# Editing a helical minibinder against a Bradyrhizobium PEPxxWA-CTERM protein

The target, a PEPxxWA-CTERM sorting domain-containing protein from Bradyrhizobium: MNKSRLIALALMVLAFAGVTQRADAMVVTYNLSLTPTDGSPYSGSGLLTLDRPVAASGLDTIAAADITGLTFTIDGHTFGLGIPKFTLVTVQFLNGALYDITSSGFSTDNYVSLFTTAVYSYYDMHTGHGSNGVLTATLAATPAVPEPSTWAMLILGFAAVGFMAYRRRNAPAAA

The starting design, an 81-residue minibinder: GKKFDFKKYNEILEEHRKISLEILKDLQGEQKEIFEKNKDNKDKEEVKKEYEEVLKKYIEKLSKERDKTLEELLKLAEAAQ

The binder lays two helices across a site made mostly of strands and rich in aromatic side chains. Helix 1 runs from the target's Leu94 and Tyr99, past Val119 and Phe115, to Tyr111 and Met125. Helix 2 returns from the target's loop residue Asn110, past Phe106, to Tyr99 and Asp100.

Every structure and binding effect described here is a computational prediction, not a measurement. Each step edits the incumbent, meaning the best binder design so far.

## Step 1: Gln31→Leu

Problem: Does Gln31→Leu improve or worsen predicted binding?

Solution: It worsens it greatly. Gln31, on helix 1, rests against the target's Met125, but with leucine the binder cannot be placed with confidence. Although leucine looks like a natural partner for methionine, this position may prefer a polar side chain. The starting design remains the incumbent.

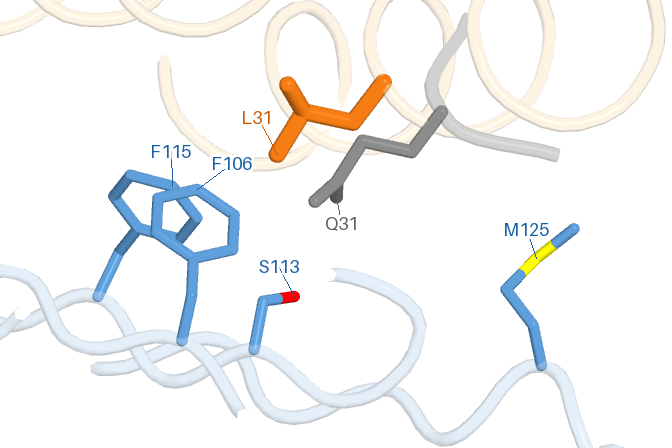
Gln31→Leu, with the old side chain in gray, the new one in orange, and target Phe106, Ser113, Phe115 and Met125 in blue. The close-ups each come from a single predicted structure, whose polar contacts are dashed; the description keeps to bonds found in a majority of the models.

## Step 2: Lys48→Phe

Problem: Is modelled binding better after Lys48→Phe, or not?

Solution: Better, yes, and by a lot. Lys48, on helix 2, only grazes the target's Asn110, whereas phenylalanine packs against both Asn110 and Phe106. A flat ring probably covers this aromatic patch better than a flexible, charged chain. The binder also shifts, bringing its His16 onto target Tyr99 and easing its Leu73 away from target Leu94. This design becomes the incumbent.

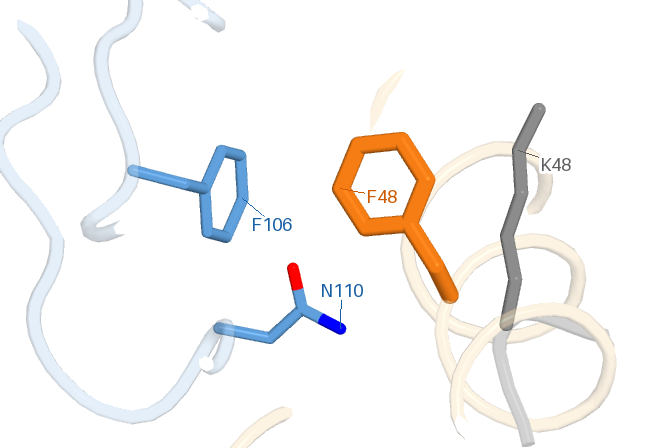
Lys48→Phe beside target Phe106 and Asn110.

## Step 3: Lys25→Leu/Thr69→Met

Problem: If we introduce Lys25→Leu/Thr69→Met, should we expect the binder to improve?

Solution: No, expect a steep decline. In the incumbent, Lys25 brushes target Asn132 and Thr69 sits against target Tyr99. The variant has no reliable pose, so contacts cannot show which edit does the harm. Neither is kept.

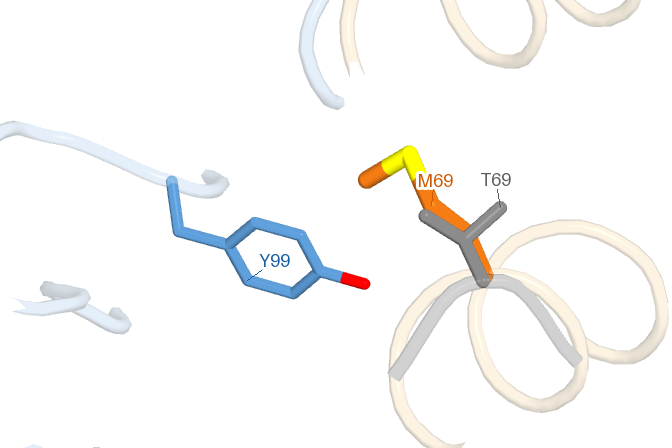
Thr69→Met beside target Tyr99.

## Step 4: Gln28→Glu/Phe48→Gln

Problem: What is the expected binding outcome of Gln28→Glu/Phe48→Gln relative to the incumbent?

Solution: Likely impaired. Gln28 packs against target Tyr123, while glutamate, in a shifted pose, only skims that residue, Ser121 and Asn132. Binder Gln48 forms hydrogen bonds to target Lys85 and Asn110 but gives up the ring's packing on Phe106 and Asn110. Either loss could be responsible, and both edits are dropped.

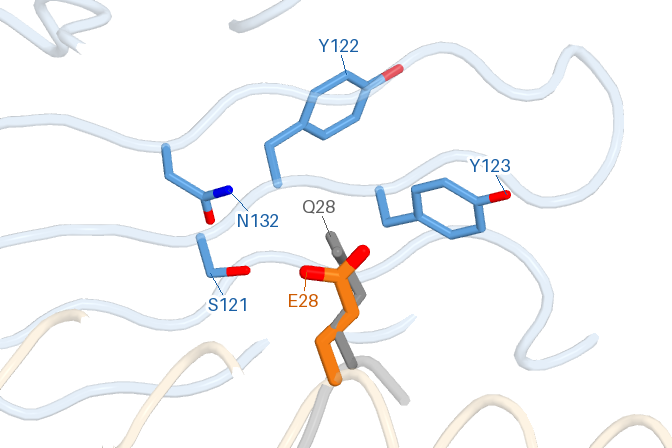
Gln28→Glu with target Ser121, Tyr122, Tyr123 and Asn132.

## Step 5: Glu14→Tyr

Problem: How would Glu14→Tyr change the binder's engagement with the target?

Solution: It weakens predicted engagement. Neither side chain holds a steady contact with the target from this helix 1 position. The pose moves and binder Leu73 regains target Leu94, but the contacts do not explain the decline. Glu14 stays.

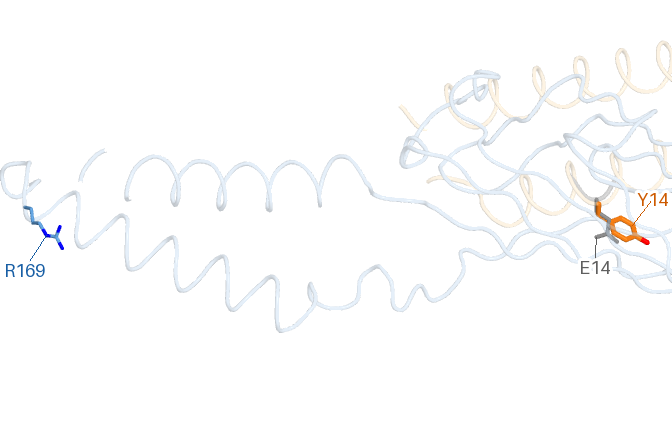
Glu14→Tyr with target Arg169.

## Step 6: Phe6→Leu/Tyr9→Leu

Problem: Can you tell whether Phe6→Leu/Tyr9→Leu improves or worsens binding?

Solution: Neither; the prediction looks neutral. Phe6 touches target Ile155, outside the main site, and Tyr9 lies on target Leu94. Neither leucine finds a lasting partner, and binder Thr69 leaves target Tyr99 as the pose shifts. These contacts seem to contribute little. The incumbent stands.

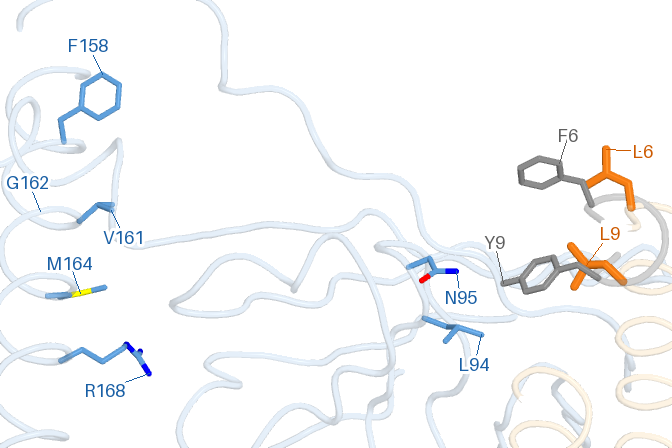
Phe6→Leu/Tyr9→Leu with target residues including Leu94, Asn95, Phe158 and Val161.

## Step 7: Thr69→Phe

Problem: Is binding better after Thr69→Phe, or not?

Solution: It is predicted to be much worse. Threonine packs against target Tyr99, but phenylalanine settles on nothing. The binder moves, its His16 and Arg66 lose their packing on target Tyr99, and its Phe35 leaves target Tyr111. New hydrogen bonds from binder Gln28 to target Tyr122 and Asn132 do not compensate. The ring may be too bulky for this spot, and Thr69 stays.

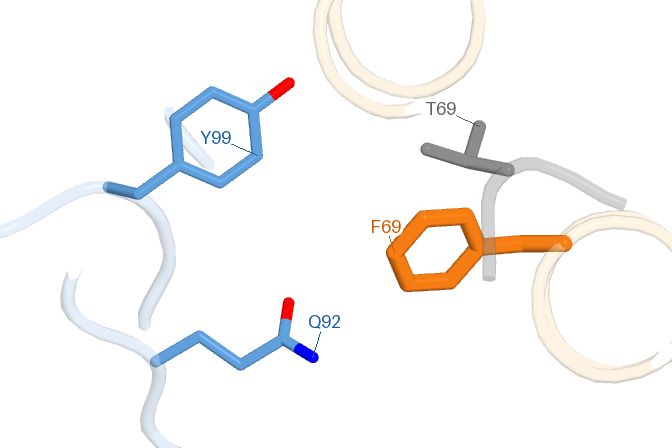
Thr69→Phe near target Gln92 and Tyr99.

## Step 8: Tyr51→Met/Leu73→Lys

Problem: Should we expect Tyr51→Met/Leu73→Lys to improve the binder?

Solution: No, expect a large decline. On helix 2, Tyr51 leans on target Asn110 and Leu73 lightly touches target Leu94. The edited binder has no dependable placement. Removing the ring or adding the charge could be the cause, but the two cannot be separated. Both edits are discarded.

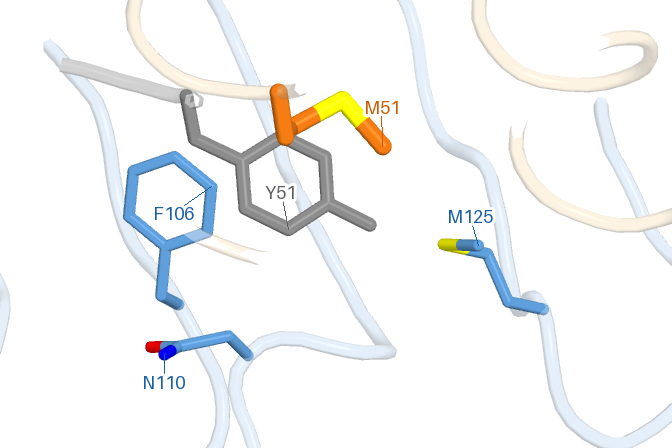
Tyr51→Met with target Phe106, Asn110 and Met125.

## Step 9: Phe35→Met

Problem: How is binding with Phe35→Met expected to compare with the incumbent's?

Solution: Likely much impaired. Phe35, on helix 1, spans the target's loop residues Tyr111 and Met125. Methionine keeps only Met125, and the pose shifts. Hydrophobicity alone appears insufficient here, perhaps because reaching both partners takes a broad ring. Phe35 is retained.

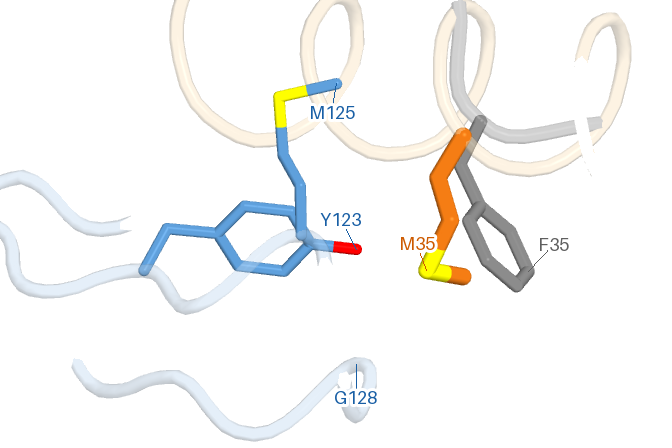
Phe35→Met near target Tyr123, Met125 and Gly128, with the old binder laid onto the new pose.

## Step 10: Gln31→Met/Lys44→Glu

Problem: What would Gln31→Met/Lys44→Glu do to engagement with the target?

Solution: It sharply weakens modelled engagement. The incumbent's Gln31 hydrogen-bonds to target Ser113, whereas methionine packs on target Tyr123. Lys44 hardly reaches target Asn110 and Tyr111, while glutamate rests on Tyr111. The binder slides, its Leu24 and Leu27 leaving target Phe115 as its Leu24 and Gln28 meet target Asn132. Losing the polar group at 31 would fit step 1, though neither edit is isolated. The incumbent stands.

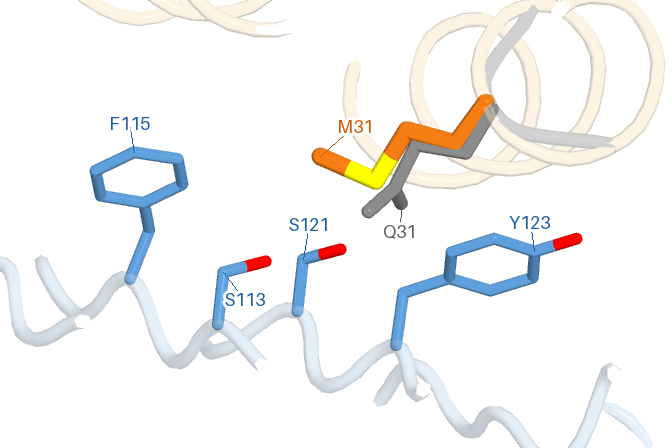
Gln31→Met near target Ser113, Phe115, Ser121 and Tyr123, with the old binder laid onto the new pose.

## Step 11: Arg17→Ser

Problem: Does Arg17→Ser improve or worsen computed binding?

Solution: It worsens it. Arg17 lies against target Val119, presumably using the nonpolar stretch of its long side chain, and serine scarcely reaches that far. The pose also shifts, taking binder His16 and Thr69 off target Tyr99. Arg17 stays.

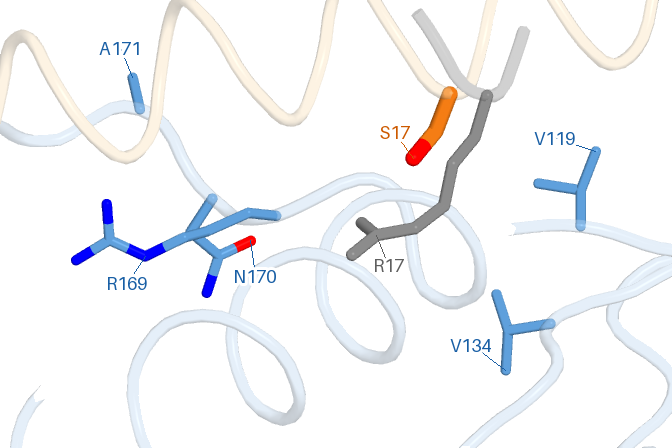
Arg17→Ser with target residues including Val119 and Val134.

## Step 12: Leu55→Val

Problem: Is predicted binding better after Leu55→Val, or not?

Solution: Better, yes. Both side chains pack against target Phe106 and Phe115. Elsewhere, binder Ile59 gains target Thr102 while binder Leu24 loses target Phe115. The shorter valine may let helix 2 sit more comfortably on the aromatic patch, though the contacts leave the reason open. Val55 joins the incumbent.

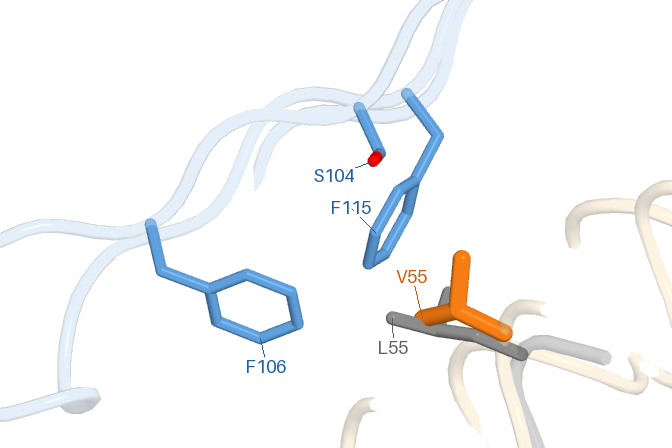
Leu55→Val beside target Ser104, Phe106 and Phe115.

## Step 13: Gln31→Ser/Lys44→Glu

Problem: If we introduce Gln31→Ser/Lys44→Glu, should we expect improvement?

Solution: Yes, improvement is expected. Serine gives up Gln31's hydrogen bond to target Ser113 and most of its contact with target Phe115 and Met125. Binder Gln28 takes over that bond, leaving target Tyr123. Binder Leu24 gains target Phe115 and Thr116, while binder Ile59 loses target Thr102. Glu44, like the lysine it replaces, packs on target Asp109 and makes a backbone hydrogen bond to Asn110.

Since step 10 also includes Lys44→Glu, the difference plausibly lies in a small polar residue at 31 making room for Gln28. The incumbent has changed since then, however, and neither edit is tested alone. Both are carried forward.

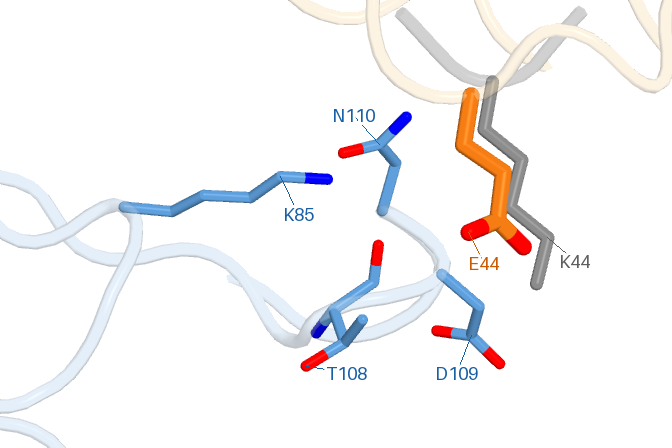
Lys44→Glu with target Lys85, Thr108, Asp109 and Asn110.

## Step 14: Glu44→Pro

Problem: What binding outcome is expected for Glu44→Pro relative to the incumbent?

Solution: Likely severely impaired. Proline loses the packing on target Asp109 and the backbone hydrogen bond to Asn110, which it now only brushes. Its ring removes the backbone NH and restricts the chain, either of which could break that bond. Binder His16, Lys25 and Gln28 lose contacts as well. Glu44 stays.

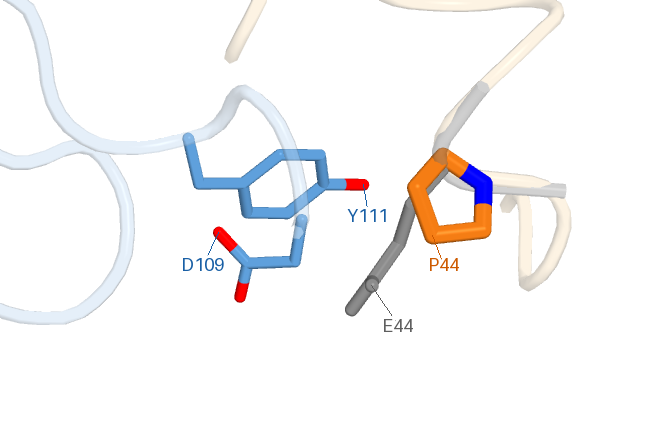
Glu44→Pro near target Asp109 and Tyr111, with the old binder laid onto the new pose.

## Step 15: Leu27→Val/Glu44→Leu

Problem: How would Leu27→Val/Glu44→Leu change engagement with the target?

Solution: It leaves predicted engagement about the same. Val27 still meets target Phe115, and Leu44 keeps both the packing on target Asp109 and the backbone bond to Asn110. Lysine, glutamate and leucine can all make these contacts, suggesting that the backbone matters more than charge at 44. The incumbent is unchanged.

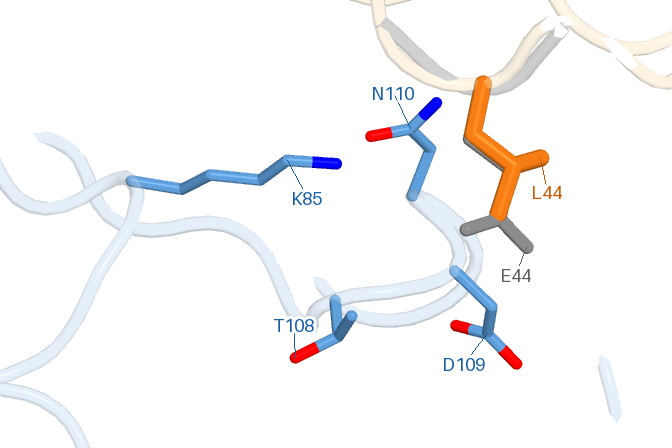
Glu44→Leu with target Lys85, Thr108, Asp109 and Asn110.

## Step 16: Phe48→Lys

Problem: Can you tell whether Phe48→Lys improves or worsens binding?

Solution: It greatly worsens predicted binding. Phe48 now packs against target Lys85, Phe106 and Asn110, and restoring lysine leaves no trustworthy pose. The other accepted edits apparently cannot substitute for the ring, and a positive charge near target Lys85 may add to the cost. Phe48 is kept.

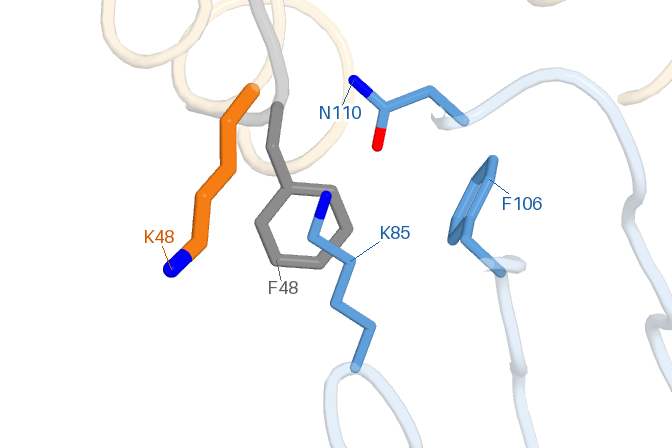
Phe48→Lys near target Lys85, Phe106 and Asn110, with the variant laid onto the earlier design's pose.

## Step 17: Leu13→Pro

Problem: Should we expect the binder to improve with Leu13→Pro?

Solution: No, expect a sharp decline. Leu13 rests on target Tyr99, and the proline variant cannot be positioned with confidence. Proline probably disrupts helix 1, so this says little about the value of the leucine contact itself. Leu13 stays.

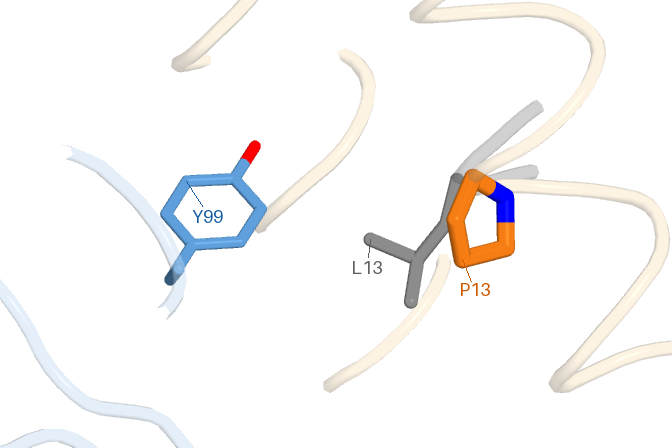
Leu13→Pro beside target Tyr99.

## Step 18: Gln28→Ser/Glu78→Lys

Problem: Relative to the incumbent, what is the expected binding outcome of Gln28→Ser/Glu78→Lys?

Solution: Likely far poorer. Gln28 hydrogen-bonds to target Ser113 and Ser121 and packs on Phe115, while the shorter serine only skims Phe115 and Ser121. Binder Glu45 also loses its salt bridge to target Lys85. Position 78 has no stable target contact either way, making the edit at 28 the likelier, though unproven, cause. Neither edit is kept.

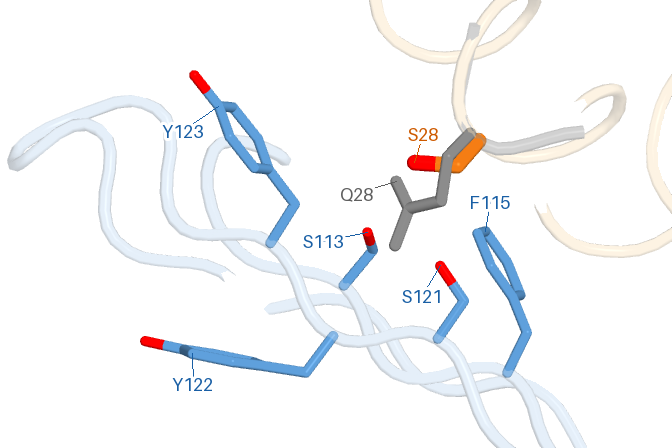
Gln28→Ser with target Ser113, Phe115, Ser121, Tyr122 and Tyr123.

## The final design

The best design is the incumbent from step 13: GKKFDFKKYNEILEEHRKISLEILKDLQGESKEIFEKNKDNKDEEEVFKEYEEVVKKYIEKLSKERDKTLEELLKLAEAAQ

It carries Gln31→Ser/Lys44→Glu/Lys48→Phe/Leu55→Val, has a confidently modelled interface, and is predicted to bind far better than the start.

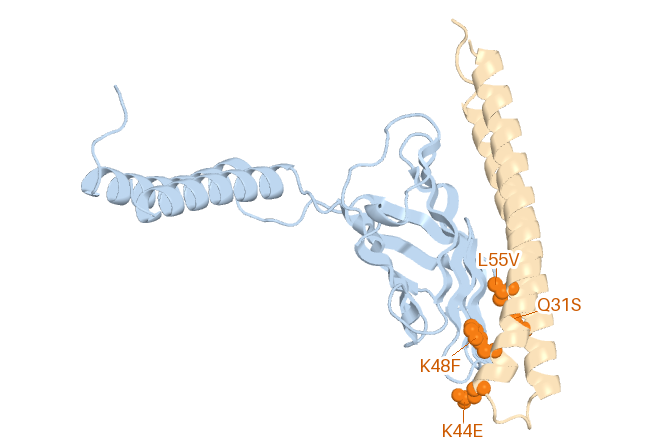
The final complex, with the target in pale blue, the binder in pale orange, and side chains that differ from the start as orange spheres.

## What this target wants from a binder

The predictions most clearly favor an aromatic ring at binder position 48, against target Phe106 and Asn110, and another at 35, across target Tyr111 and Met125. They prefer compact valine to leucine at 55, and long arginine to serine at 17, over target Val119.

Near target Ser113 and Ser121, they favor polar residues: a glutamine at binder position 28 that can reach both, and serine at 31, although this evidence comes mostly from paired edits. Position 44 appears to accept varied side chains as long as its backbone bond to target Asn110 survives. Binder Leu24, which packs across the strands, and Arg66, which forms a salt bridge with target Asp100, look central but are never edited.

The predictions argue against proline at 13 or 44, leucine or methionine at 31, and a bulky ring at 69. Added hydrophobic bulk is therefore no general recipe here, even next to an aromatic target residue.